# Changing a nanobody against glutaredoxin 1

The target is glutaredoxin 1 from Alphaproteobacteria: MYDIYTRPNCVWCVRAKDLLSRKGIKFNDLDITNDDLRNDLKSKAPGIKTIPQIFMNGKRIGDYNDLVEHLKITNKI

The starting nanobody, numbered sequentially along its chain: QVQLVESGGALVQPGGSLRLSCAASGFTGNATLLRWYRQAPGKEREWVAGMFVEFGLTSYEDSVKGRFTISRDDARNTVYLQMNSLKPEDTAVYYCNVKYASEYWGQGTQVTVSS

Predicted starting complex, target first:
């Protein structure tokens, strides 16, 4: 299960969700305007300053470019 | 102070082997992505190998597959590149790149493959 930490008006967040949707890959959109989700992200990735942040089964993939690399290696794109 | 220090570069004959090391210090938290790049004189820097740390997932540029192996030693905060069956076209400065919150680069180590 993919989890994407997002924010409103974030172009790269839209691109990350579109990439997964085009491949039929399910994901959770975790909007960090919710304080609980923002704190959850901070706990999982201390020091992170950028959005989106993508996780798979609780393991951190990284940002949009890292997601693309990960999907290529695992033959999902 | 955050530092990455590569070592292990040397002059070696074709068919030989080298192991490069990249020692990381001063980092807090865990790296997410480890990479090796190389740059030959007059050429652009090119990606060689990578590892998604939490997934144990490795990948390689086509020309080094089966010859190079990326690995790491968590206890020593060190990334390795084992290079076997070296060819003259592997001659380059090799750089390690580590991603925590940000990306960090080492200074590079010279590998020369020549008879």

All structures and binding effects here are predicted by computation, and none is measured.

## T28→P/T32→N

What happens when two threonines in the binder's CDR1 loop become proline and asparagine?

The pair is predicted to boost binding and becomes the running best. N32 keeps threonine's contact with target R60, packs against I61, and hydrogen-bonds to the target's I61 backbone and D66, plausibly because its amide reaches farther. Binder P28 and Y100 both gain contact with target P46.

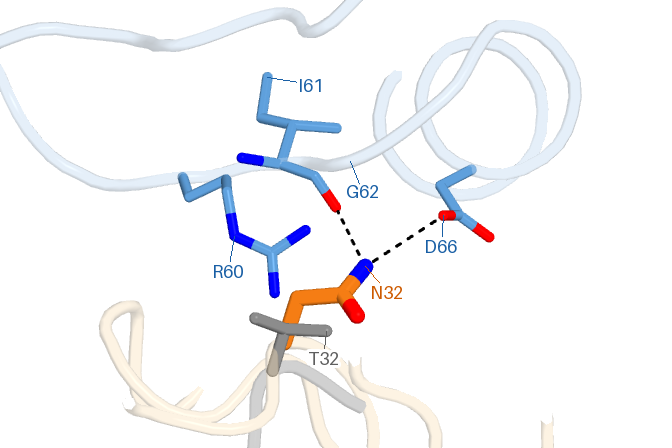
T32→N, with the old side chain gray, the new one orange, and target R60, I61, G62 and D66 blue. Only one of the repeated predictions is pictured each time, with dashes for its possible hydrogen bonds; the text follows the consensus of the predictions, so the two can differ.

## A31→P/E54→A

How do proline at 31 and alanine at 54 fare?

They are predicted to boost binding, and both carry forward. P31 has no stable target contact, where alanine grazed target R60. A54 still rests against target K59 but loses glutamate's hydrogen bond to the R60 backbone. The contacts do not explain the gain, though proline may stiffen the loop.

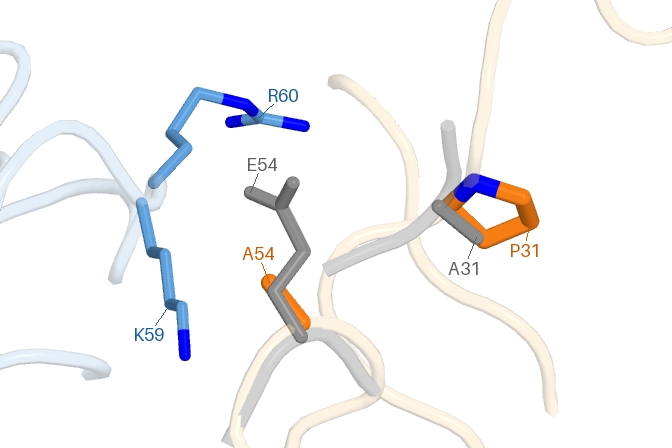
A31→P/E54→A with target K59 and R60.

## N32→V/Y100→S

What if valine takes position 32 and serine position 100?

This is predicted to diminish binding sharply. V32 still touches target R60, but its hydrocarbon side chain cannot make asparagine's hydrogen bonds. S100 gives up tyrosine's packing on target P46 and I48 and its bond to the P46 backbone. Either loss could account for the drop.

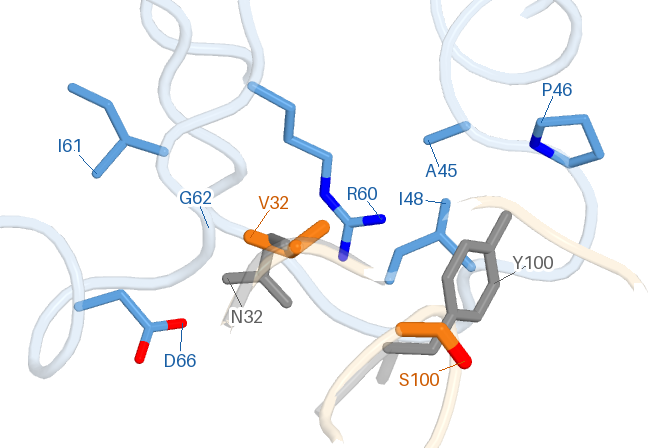
N32→V/Y100→S with target P46, I48, R60, I61 and D66.

## F52→Y/K99→Y

What do tyrosines at 52 and 99 do?

Together they are predicted to diminish binding greatly, and the complex cannot be modelled reliably. In the running best, F52 lies against target I61 and the helix residues D66, E69, H70 and I73, while K99 forms salt bridges with target D63 and D66. An added hydroxyl may crowd the first site, and a neutral ring cannot replace the charge at the second.

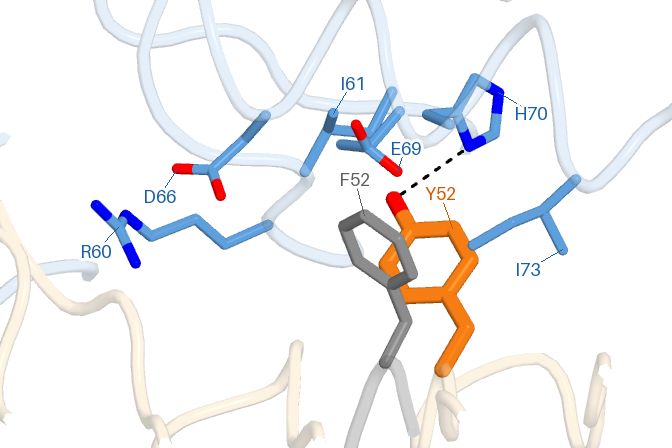
F52→Y with target I61, D66, E69, H70 and I73.

## P28→G/L33→Y

How does CDR1 respond to glycine at 28 and tyrosine at 33?

The changes are predicted to diminish binding. Position 28 only brushes target P46 either way. Y33 merely skims target D66 and I73, where leucine packed against D66, and binder R35 loses its salt bridge to target E69. The larger ring may fit poorly beside this helix.

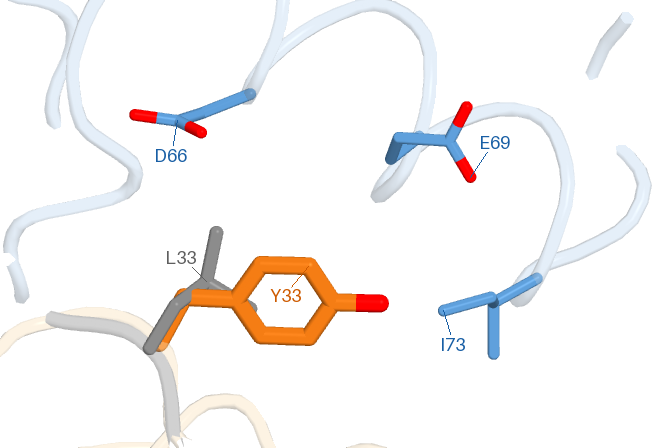
L33→Y with target D66, E69 and I73.

## F55→Y/Y100→W

What comes of enlarging the aromatics at 55 and 100?

Doing so is predicted to diminish binding substantially. Y55 adds a hydrogen bond to target H70, but binder L57 loses contact with target H70 and T74. W100 still covers target P46 and I48, yet the hydrogen bonds to P46 and R60 disappear. The new bond apparently cannot offset these losses.

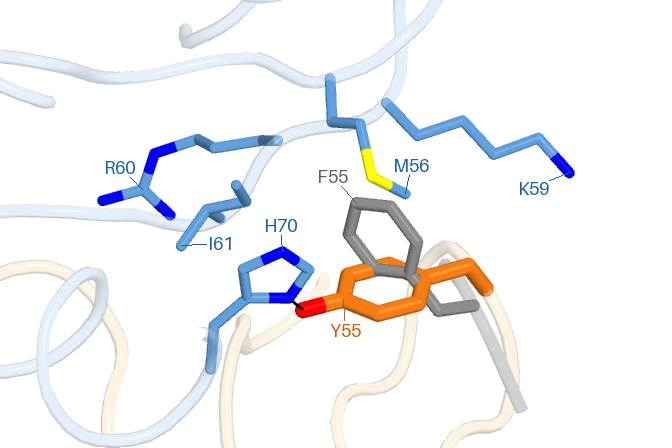
F55→Y with target M56, K59, R60, I61 and H70.

## K99→H/Y100→D

What if CDR3 carries histidine at 99 and aspartate at 100?

This trial is predicted to diminish binding steeply. Histidine, usually neutral, replaces lysine's salt bridges with a hydrogen bond to target D66. D100 forms a salt bridge with target R60 but leaves P46 and I48. Binder N32 and L33 also lose their contacts with target D66, suggesting that the disruption spreads to CDR1.

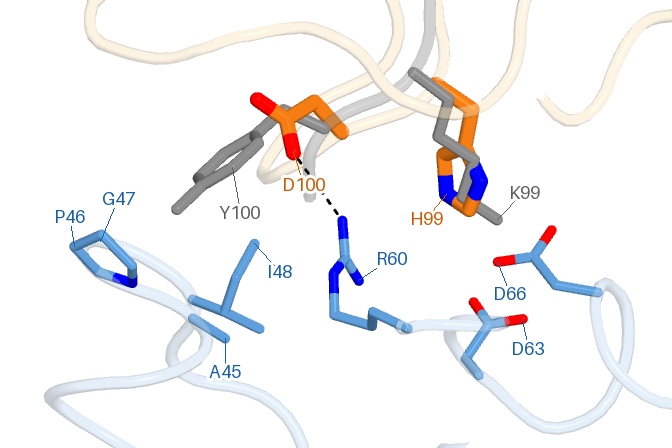
K99→H/Y100→D with target P46, I48, R60, D63 and D66.

## N32→Y/K99→W

How do tyrosine at 32 and tryptophan at 99 compare with the running best?

They are predicted to diminish binding severely, leaving no dependable model of the complex. Both replace polar partners of target D66 with bulky rings, which probably suit this acidic site less well than an amide and a positive charge.

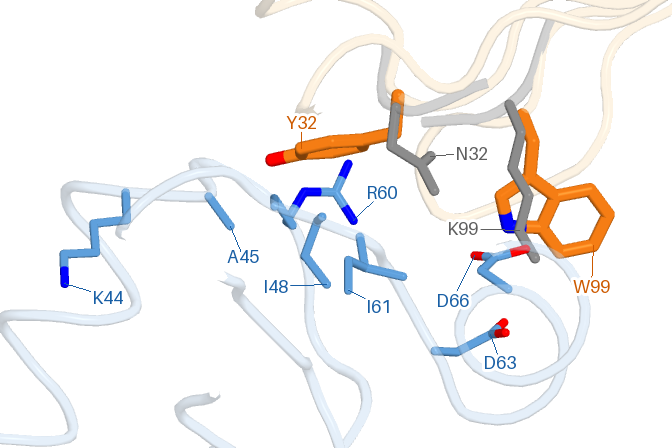
N32→Y/K99→W laid onto the earlier design's pose, with target I48, R60, I61, D63 and D66.

## L33→V/S59→N

What follows from valine at 33 and asparagine at the binder's position 59?

Binding is predicted to stay about the same, so the running best stands. The shorter V33 has only glancing contact with target D66, while N59 lies against target I73 as serine did. Both positions seem to tolerate modest changes.

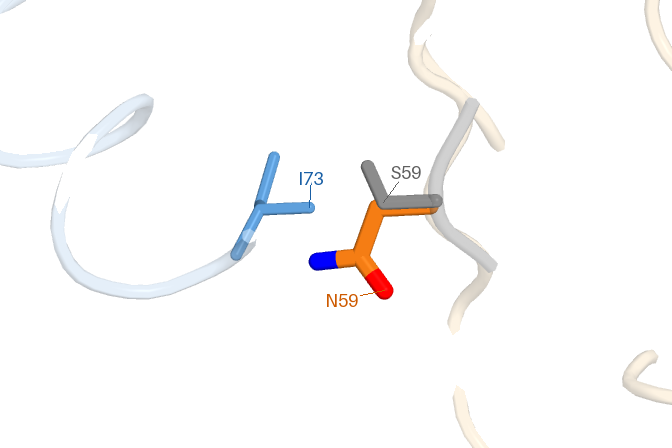
S59→N with target I73.

## N32→K/F52→V

What happens with lysine at 32 and valine at 52?

The combination is predicted to diminish binding greatly, and the binder's placement becomes uncertain. Lysine might seem a match for target D66, but it would also sit near the target's positively charged R60. Valine is probably too small to span target I61 and the helix as phenylalanine does.

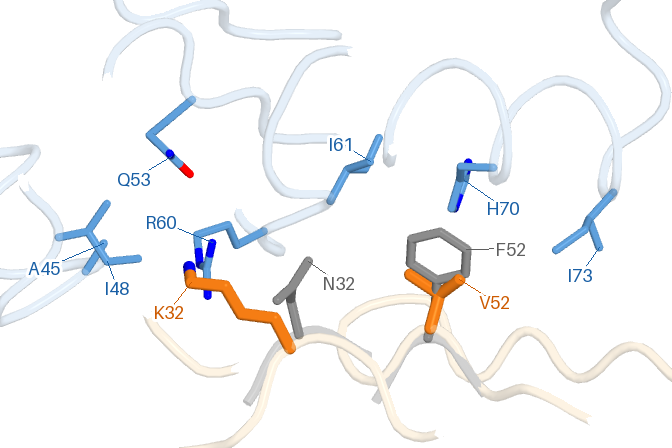
N32→K/F52→V laid onto the earlier design's pose, with target R60, I61, H70 and I73.

## N30→E/A101→G

How do glutamate at 30 and glycine at 101 fare?

These changes are predicted to boost binding and join the running best. E30 hydrogen-bonds through its backbone to target R60, which asparagine only grazed. Binder Y100 trades its own backbone bond to that arginine for packing, and position 101 still just brushes target I48. Glutamate's charge may complement the arginine, although no salt bridge appears and glycine could also contribute.

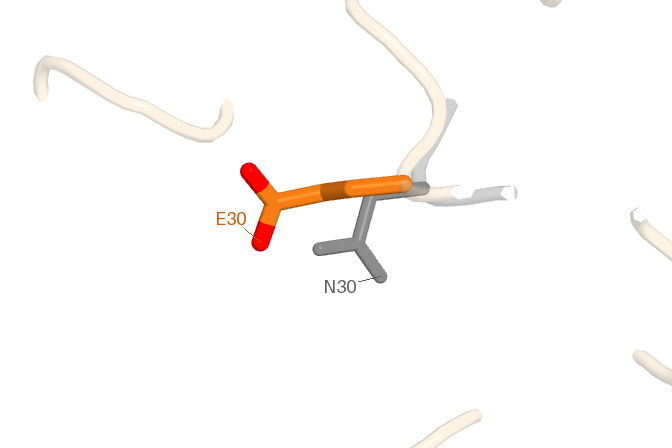
N30→E, with no target residue close enough to be drawn.

## P28→I/F55→W

What do isoleucine at 28 and tryptophan at 55 bring?

They are predicted to leave binding essentially unchanged and are not kept. I28 sits more closely against target P46, and W55 adds target R60 to phenylalanine's contacts with M56, K59, I61 and H70. There seems to be room here, but filling it brings no evident benefit.

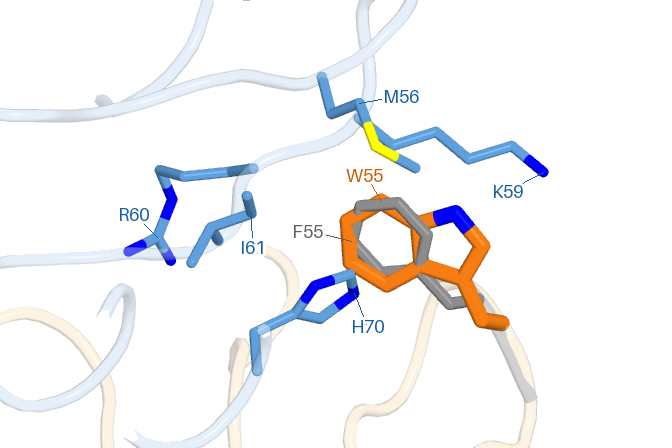
F55→W with target M56, K59, R60, I61 and H70.

## E30→N/A54→D

What if position 30 returns to asparagine while 54 becomes aspartate?

That is predicted to diminish binding. N30 keeps the backbone bond to target R60 and D54 still meets target K59, though binder L33 slips off target D66. The contacts explain little. Together with the earlier trials, the result suggests that an acid suits 30 better than 54, but neither change is isolated.

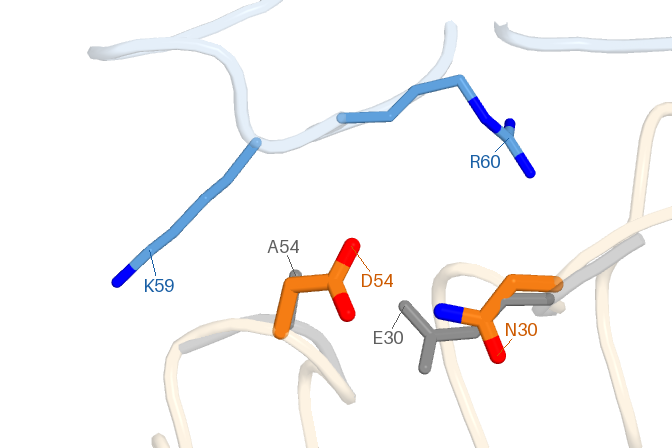
E30→N/A54→D with target K59 and R60.

## F52→L/G101→D

What is the effect of leucine at 52 and aspartate at 101?

The pair is predicted to diminish binding. L52 retains target H70 and I73 but no longer reaches I61, D66 or E69, so hydrophobicity without the ring may be insufficient. D101 hardly meets target I48, much like glycine. Binder E30 and L57 also lose contacts with target R60 and I73, respectively.

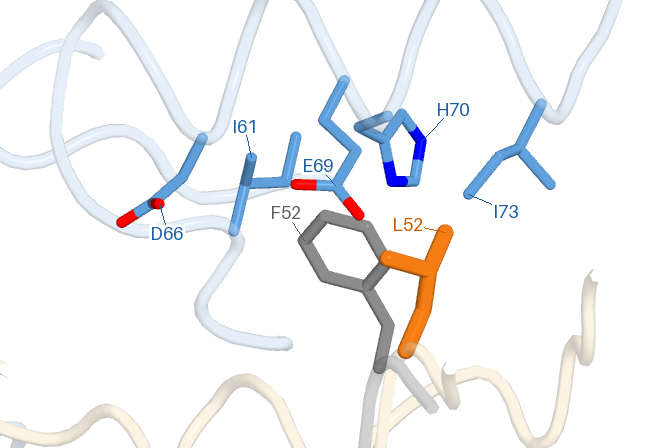
F52→L with target I61, D66, E69, H70 and I73.

## P28→Y/F52→K

How does the design take tyrosine at 28 and lysine at 52?

These are predicted to diminish binding sharply. Y28 gains packing against target P46 and G47, but K52 exchanges the ring's broad contact for a hydrogen bond to the target's E69 backbone. Binder N32, L33 and R35 lose contacts too, which suggests that F52 supports its neighbours.

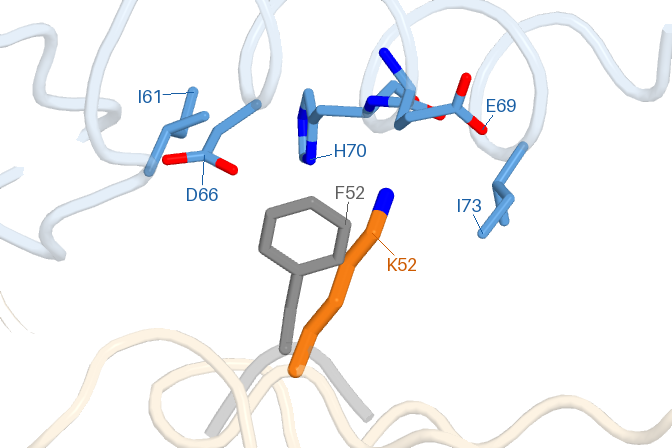
F52→K with target I61, D66, E69, H70 and I73.

## L57→N/G101→P

What about asparagine at 57 with proline at 101?

This is predicted to diminish binding heavily, with no trustworthy bound arrangement. Asparagine may be too polar to replace leucine against target H70 and I73, or proline may distort CDR3.

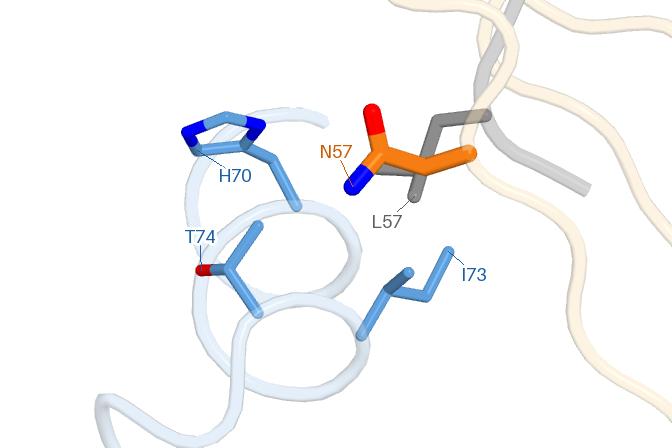
L57→N with target H70, I73 and T74.

## The best design and what this target wants

The best design carries T28→P/N30→E/A31→P/T32→N/E54→A/A101→G. Together these changes are predicted to boost binding greatly over the start, with a confidently modelled interface.

Its sequence is: QVQLVESGGALVQPGGSLRLSCAASGFPGEPNLLRWYRQAPGKEREWVAGMFVAFGLTSYEDSVKGRFTISRDDARNTVYLQMNSLKPEDTAVYYCNVKYGSEYWGQGTQVTVSS

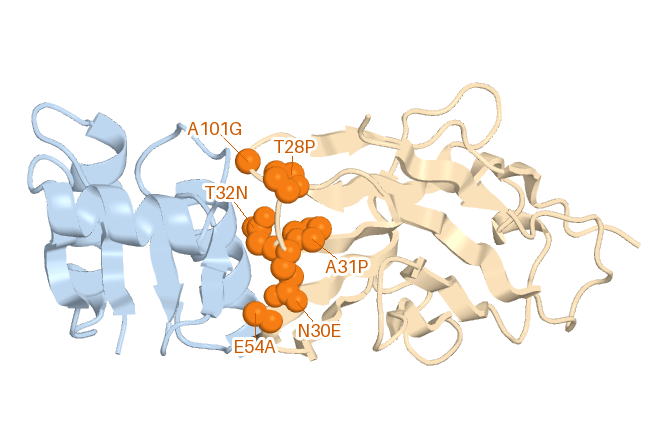
The final complex, with the target pale blue, the binder pale orange and the changed side chains as orange spheres.

The predictions favor a hydrophobic CDR2 patch, with binder F52, F55 and L57 covering the target's I61, H70 and I73. Beside it, they favor polar partners for the target's acids: the N32 amide for D66, the positive K99 for D63 and D66, and R35 for E69. Binder Y100 supplies both a ring against target P46 and I48 and a hydrogen bond to the P46 backbone.

At the edges, they lean toward glutamate at binder position 30 and small residues at 54 and 101. They disfavor replacing N32 or Y100, removing the charge at 99, and making 52 smaller or more polar. Because every trial pairs its changes, each single-position preference remains an inference.